Substitutions in a minibinder against a Streptomyces phage head-tail adaptor

A histidine on a strand marks this site on the target, a phage head-tail adaptor from Streptomyces. Arginines, glutamines and a phenylalanine share the strands with it, while a helical stretch offers leucine and isoleucine.

Target sequence: MLLLPTDDVTILTRPEATRDRQNNRVVDWSDAERTTYRARVQFLSSTETEQQGDQVITDLEVFLPPEAVVTAVDQAEVDGVTYRVHGKPQVQRGAGPIAQLDHMRIVLREVTG

Starting binder, 69 residues: SMTIAEILEKGKERFEELAEEDPKYSGYLEMIFDVVKKTVEEGDYTPAEAAQIVEDGVQFYLNFLKNRQ

Predicted structure:
Amino acid sequence: MLLLPTDDVTILTRPEATRDRQNNRVVDWSDAERTTYRARVQFLSSTETEQQGDQVITDLEVFLPPEAVVTAVDQAEVDGVTYRVHGKPQVQRGAGPIAQLDHMRIVLREVTG
Amino acid sequence: SMTIAEILEKGKERFEELAEEDPKYSGYLEMIFDVVKKTVEEGDYTPAEAAQIVEDGVQFYLNFLKNRQ
Repeated sequence: MLLLPTDDVTILTRPEATRDRQNNRVVDWSDAERTTYRARVQFLSSTETEQQGDQVITDLEVFLPPEAVVTAVDQAEVDGVTYRVHGKPQVQRGAGPIAQLDHMRIVLREVTG
Repeated sequence: SMTIAEILEKGKERFEELAEEDPKYSGYLEMIFDVVKKTVEEGDYTPAEAAQIVEDGVQFYLNFLKNRQ
């Protein structure tokens, strides 16, 4: 059980790929299985790229229950905004008297611009 | 001989020092200490047990650093 949650976070499990008319693998995220967790969400960073069209990269740090099912190819929705899971989700466990620290830590990334 | 409140105050200072050493984890350290503090304040722990809980929070973070990547 996660202590001190702040928000609902919905994980969109990457759906099974299908094939388009050119036999390319295609993922339709409207088919994603959605699972909502109480989570702690914290702002991690916001950076601008110097490429044409100026992009903003926003990263959130999210702490989920340790039993959450999340992979690096999944997406997540927080407050109506969709993020990609960035990097490898990692389960961290408190040893000994503080099992209350057990959680999964993920980073969520959105690119706008 | 330290009180629960003094233990938590010293714990907070320790977590702040760790955040200064690696600011990209300051949010993570804040979360860990918030959990430690709530656990100690809501629990029925002796001062010795509270001090161990604070130390366990620090070791949790250090283990995360060791195992990250």

All structures and outcomes here are computed, and none has been checked by experiment. The binder meets the target through its second and third helices. Each variant makes substitutions in the current lead, the best binder so far.

1. Problem: Does Tyr28→Phe with Lys66→Glu compromise recognition of the target? Solution: Yes, predicted recognition suffers, and the starting design stays. Tyr28, in helix 2, lies against target Phe63, His103 and Arg105 and hydrogen-bonds to His103, whereas Lys66, in helix 3, has no lasting contact. The variant cannot be placed reliably. The missing hydroxyl is a plausible cause, but the two substitutions are not separated.

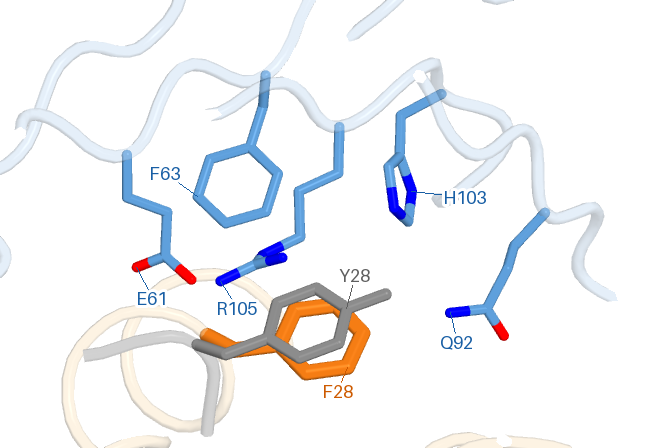
Tyr28→Phe near target Phe63, His103 and Arg105, with the old side chain gray, the new one orange and target residues blue. These views use one predicted model apiece and draw its polar contacts as dashes; some don't hold up in repeat predictions, and the text doesn't count them.

2. Problem: Will the target be bound less tightly after Lys38→Glu? Solution: No, about equally tightly in the prediction, so the lead is unchanged. Lys38, in helix 2, rests on target Leu4, which glutamate only grazes. Binder Met31 also loses contact with target His103, apparently at little cost.

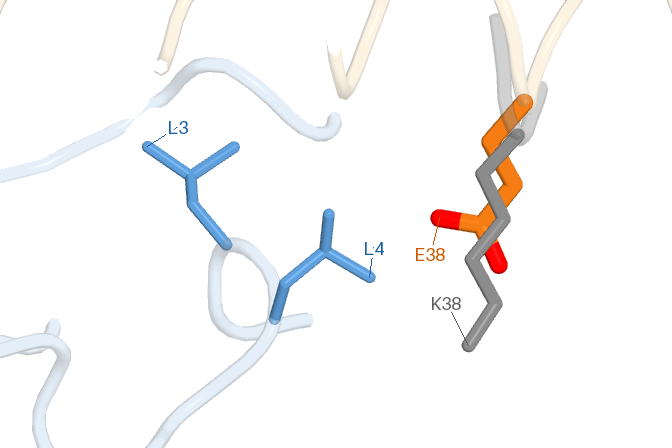
Lys38→Glu beside target Leu3 and Leu4.

3. Problem: Does binding get worse or better with Asp34→Glu and Asp56→Ala? Solution: Neither, by prediction, and the pair is not kept. Glu34, in helix 2, preserves the salt bridge to target Arg40, and Ala56, in helix 3, still meets target Ile98. Each replacement seems able to do its predecessor's job.

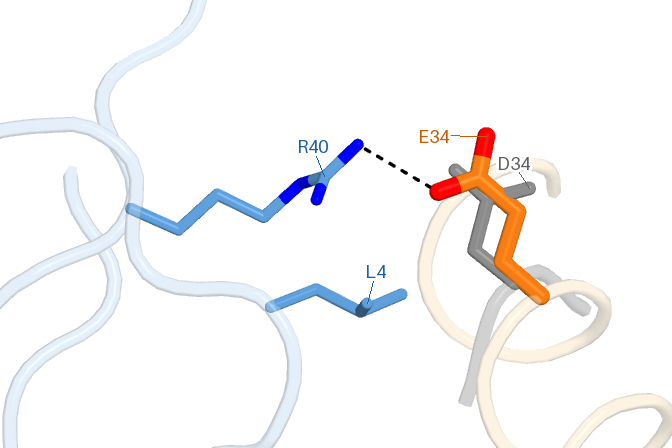
Asp34→Glu beside target Arg40 and Leu4.

4. Problem: Would the variant with Tyr61→Phe and Arg68→Ser be preferred over the current lead? Solution: Yes, it is predicted to bind better, and both substitutions carry forward. Before and after, helix 3 position 61 has no stable target contact and position 68 only brushes target Gln90. The contacts do not explain the gain, and neither substitution can take sole credit.

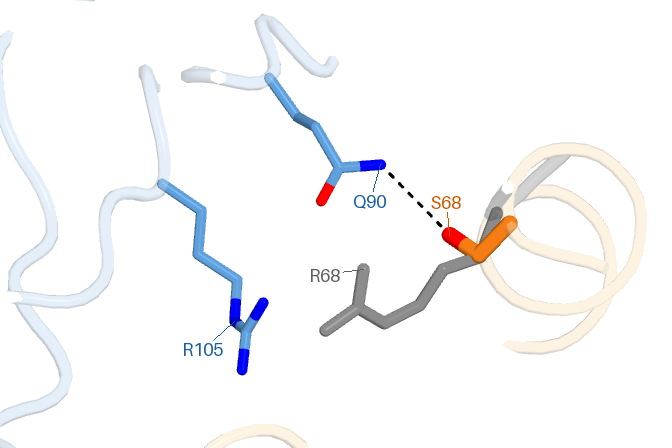
Arg68→Ser near target Gln90 and Arg105.

5. Problem: Does Phe64→Leu bring about stronger binding? Solution: No, modelled binding weakens, so Phe64 stays. Its ring, on helix 3, skims target Gln90, Gln92 and Arg105, while leucine settles against Gln92 alone. A broad aromatic face may cover these long side chains better.

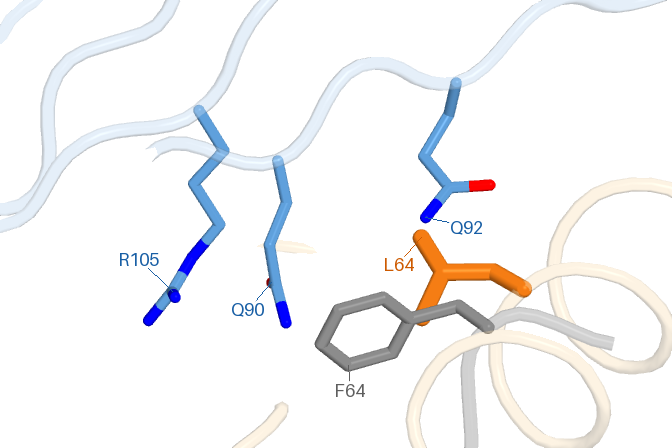
Phe64→Leu near target Gln90, Gln92 and Arg105.

6. Problem: Does Gly27→Arg compromise recognition? Solution: Yes, computed recognition is poorer, and glycine remains. The backbone of Gly27, in helix 2, hydrogen-bonds to target Gln42. Arginine loses that bond and brings a positive charge near target Arg40. The binder shifts, and its Tyr28 and Met31 shed some packing, probably through repulsion or added bulk.

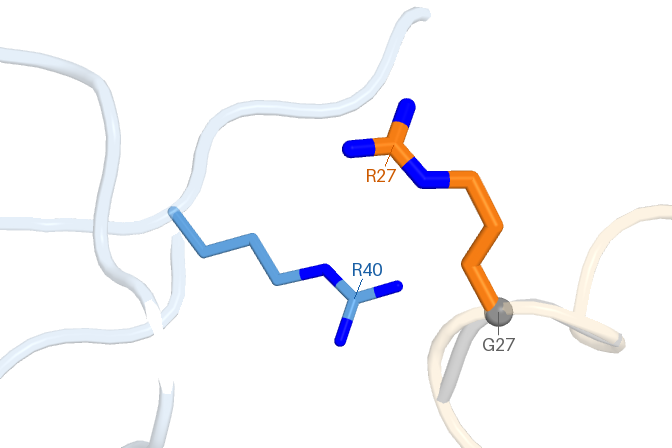
Gly27→Arg near target Arg40, with the two designs overlaid.

7. Problem: Will the target be bound less tightly after Gly57→Pro? Solution: Yes, far less tightly by prediction, and the variant is dropped. Gly57 lies just within reach of target Ile98, and with proline no dependable binding arrangement emerges. Proline lacks a backbone amide hydrogen and likely distorts helix 3.

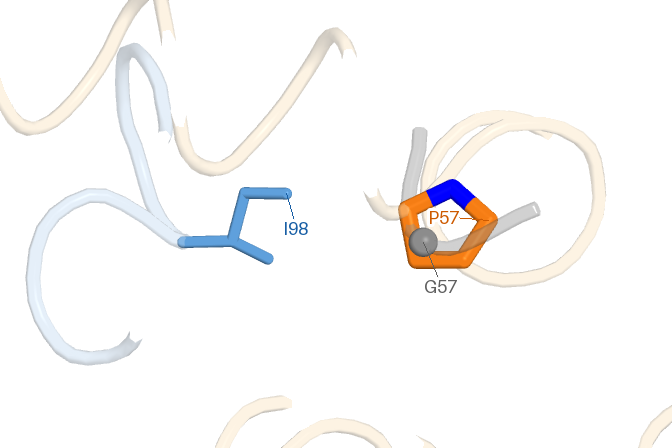
Gly57→Pro near target Ile98, with the two designs overlaid.

8. Problem: Does binding get worse or better with Asp34→Met and Gly57→Tyr? Solution: Worse, the prediction says, so neither is kept. Tyr57 adds packing against target Ile98 and Leu101, but Met34 merely leans on target Arg40, where aspartate forms a salt bridge. Losing the charge pair may outweigh the new packing, though the tyrosine could itself be a burden.

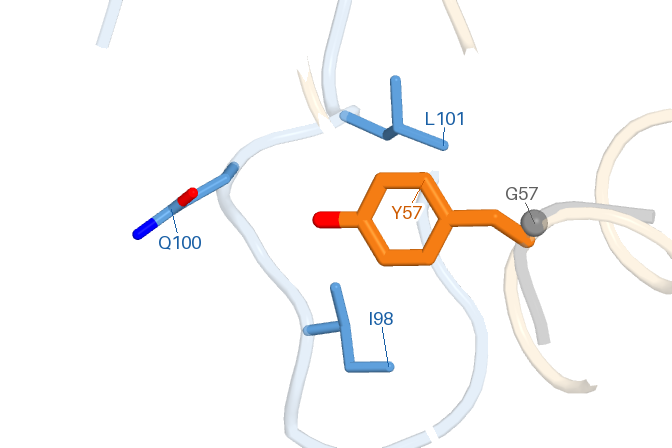
Gly57→Tyr beside target Ile98, Gln100 and Leu101.

9. Problem: Would the Phe60→Tyr variant be preferred for engaging the target? Solution: No, the current lead is expected to bind better and stays. Phe60, in helix 3, nestles among target Gln92, Arg93, Gly94, Ile98, Leu101 and His103. Tyrosine keeps these neighbors and adds a hydrogen bond to the Gln92 backbone, which perhaps fails to repay the cost of burying a hydroxyl.

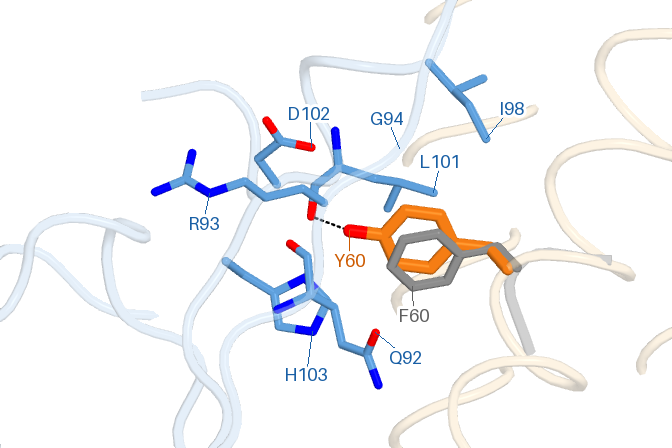
Phe60→Tyr among target Gln92, Ile98, Leu101 and His103.

10. Problem: Does Gly27→Asp with Ser68→Arg bring about stronger binding? Solution: No, predicted binding weakens, and the lead holds. Asp27 forfeits the backbone bond to target Gln42. Where Ser68 grazes target Gln90, arginine forms a salt bridge with target Glu61 but also lies against the like-charged Arg105. The binder moves, and its Tyr28 leaves target Phe63 and Arg105. Either substitution could be responsible, although the shift in both Gly27 variants suggests little room for a side chain there.

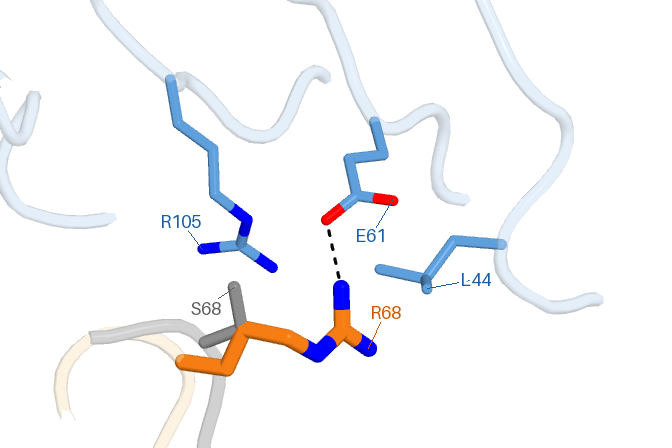
Ser68→Arg near target Leu44, Glu61 and Arg105, with the two designs overlaid.

11. Problem: Does Asp34→Val with Ser68→Asn compromise recognition? Solution: Yes, modelled recognition declines, and both are discarded. Val34 touches target Leu4 instead of pairing with Arg40, while Asn68 gains a hydrogen bond to target Gln90. The lost salt bridge is the likelier cause, though this variant does not isolate it.

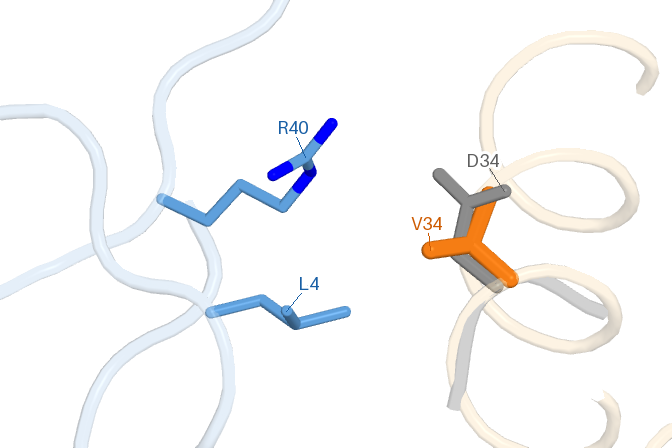
Asp34→Val beside target Leu4 and Arg40.

12. Problem: Will the target be bound less tightly after Asp34→Asn? Solution: Yes, predicted binding is far weaker, and Asp34 stays. Asparagine has nearly the same shape but no charge to offer target Arg40, and the variant finds no convincing placement. This points to the importance of the negative charge, without explaining why the methionine and valine variants suffer less.

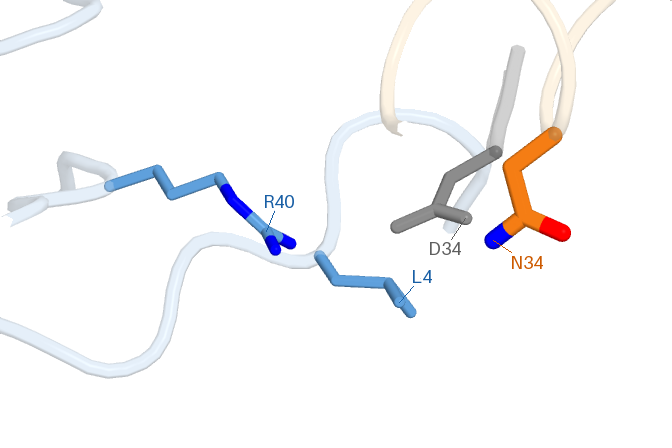
Asp34→Asn with target Leu4 and Arg40.

13. Problem: Does binding get worse or better with Phe64→Gly? Solution: Worse, as computed, so the ring is retained. Glycine keeps only a faint contact with target Gln92, giving up Gln90 and Arg105. As with leucine, reduced coverage may be the reason, and glycine may also loosen the helix.

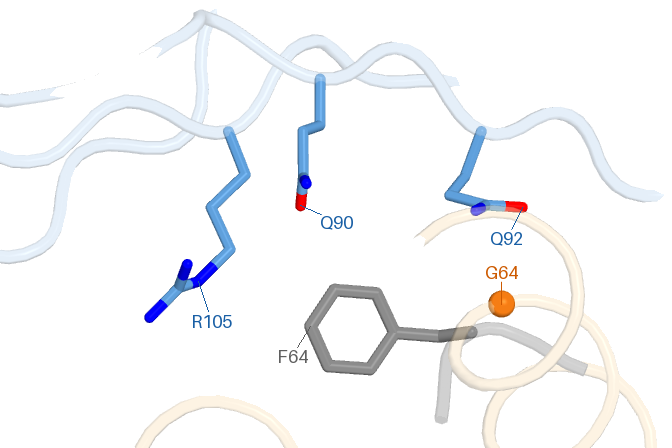
Phe64→Gly near target Gln90, Gln92 and Arg105.

14. Problem: Would the Val35→Gly variant be preferred over the current lead? Solution: Yes, it is predicted to bind far better and becomes the lead. Val35, in helix 2, presses on target Leu101, whereas glycine only brushes Leu3, Leu4 and Leu101. Binder Phe64 gains packing against target Gln90, and binder Lys38 leaves target Leu4. Removing the branched side chain may let the helices seat more comfortably, but the contacts alone do not account for so large a gain.

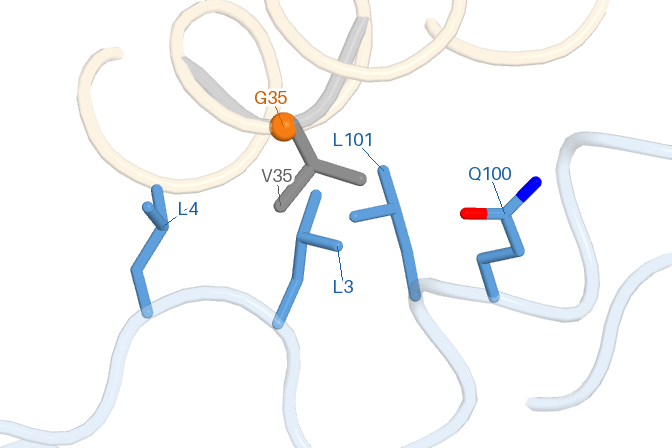
Val35→Gly near target Leu3, Leu4, Gln100 and Leu101.

15. Problem: Does Lys38→Glu with Phe60→Asp bring about stronger binding? Solution: No, computed binding weakens sharply, and the lead stands. In the lead, Lys38 rests on target Leu3 and Phe60 fills the pocket by target Ile98, Leu101 and His103. The variant has no trustworthy fit. Since Lys38→Glu is tolerated in the starting design, suspicion falls on placing a charge in that largely nonpolar pocket.

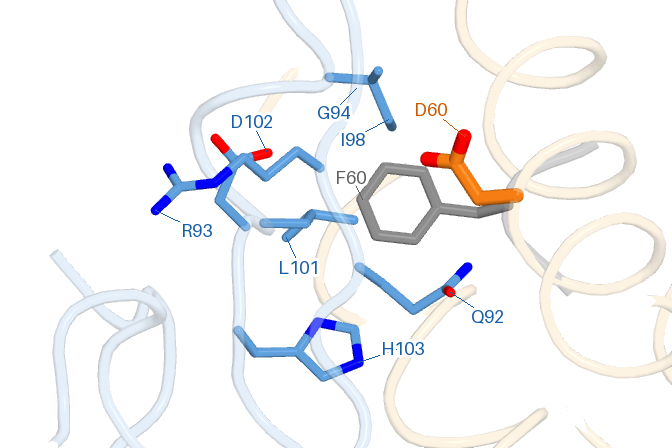
Phe60→Asp among target Gln92, Ile98, Leu101 and His103, with the two designs overlaid.

16. Problem: Does Thr39→Ile compromise recognition? Solution: No, predicted recognition improves, and Ile39 carries forward. Thr39, in helix 2, meets only target Pro97 in the current lead, while isoleucine also reaches Gln100 and Leu101. A larger nonpolar side chain appears to suit this helical patch.

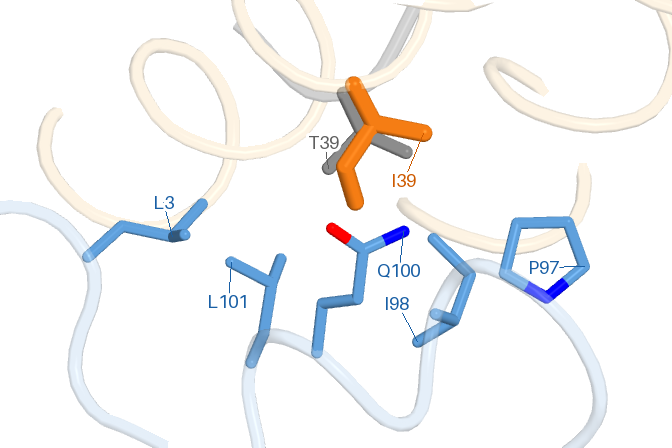
Thr39→Ile beside target Pro97, Gln100 and Leu101.

17. Problem: Will the target be bound less tightly after Ser68→His? Solution: No, about equally tightly as modelled, and serine stays. Ser68 now hydrogen-bonds to target Gln90, which histidine hardly reaches, and binder Phe64 loses its packing there too. These contacts seem to contribute little.

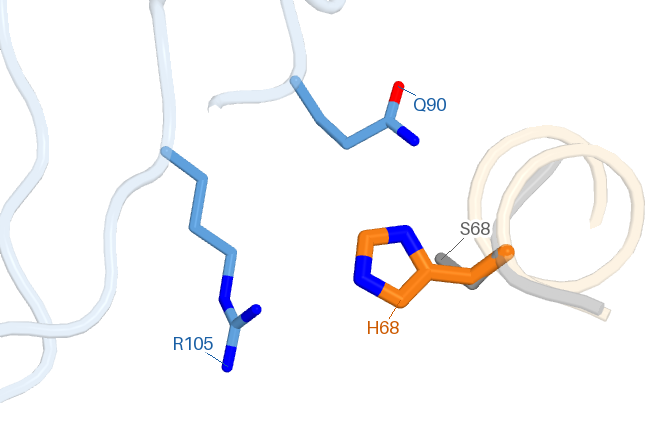
Ser68→His near target Gln90 and Arg105.

The best design is variant 16, which carries Val35→Gly, Thr39→Ile, Tyr61→Phe and Arg68→Ser. Its interface is modelled with confidence, and it is predicted to bind far better than the starting design.

Final sequence: SMTIAEILEKGKERFEELAEEDPKYSGYLEMIFDGVKKIVEEGDYTPAEAAQIVEDGVQFFLNFLKNSQ

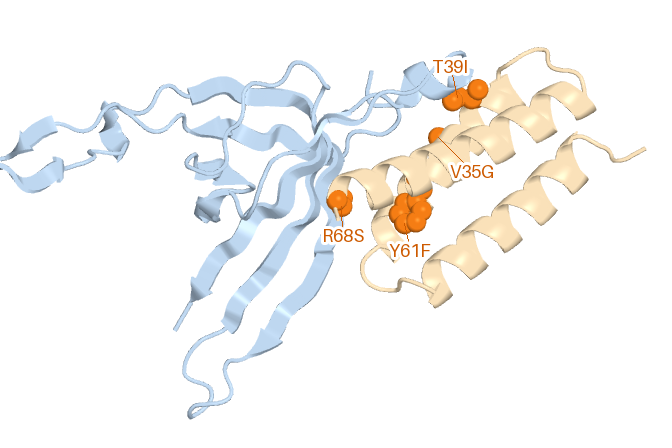
The final complex, with the target pale blue, the binder pale orange and side chains that differ from the start as orange spheres.

On binder helix 2, the predictions favor glycine at 27 and 35, tyrosine at 28 against target His103, an acidic residue at 34 for target Arg40, and isoleucine at 39 for the patch around target Pro97. Binder Met31 also packs against the strands but is never varied. On helix 3, they favor phenylalanine at 60 in the pocket and at 64 across target Gln90 and Arg105. Binder positions 38, 56 and 68 tolerate some change. The predictions argue against charged side chains at 27, a neutral residue at 34, proline at 57, a hydroxyl or charge at 60, and a smaller side chain at 64.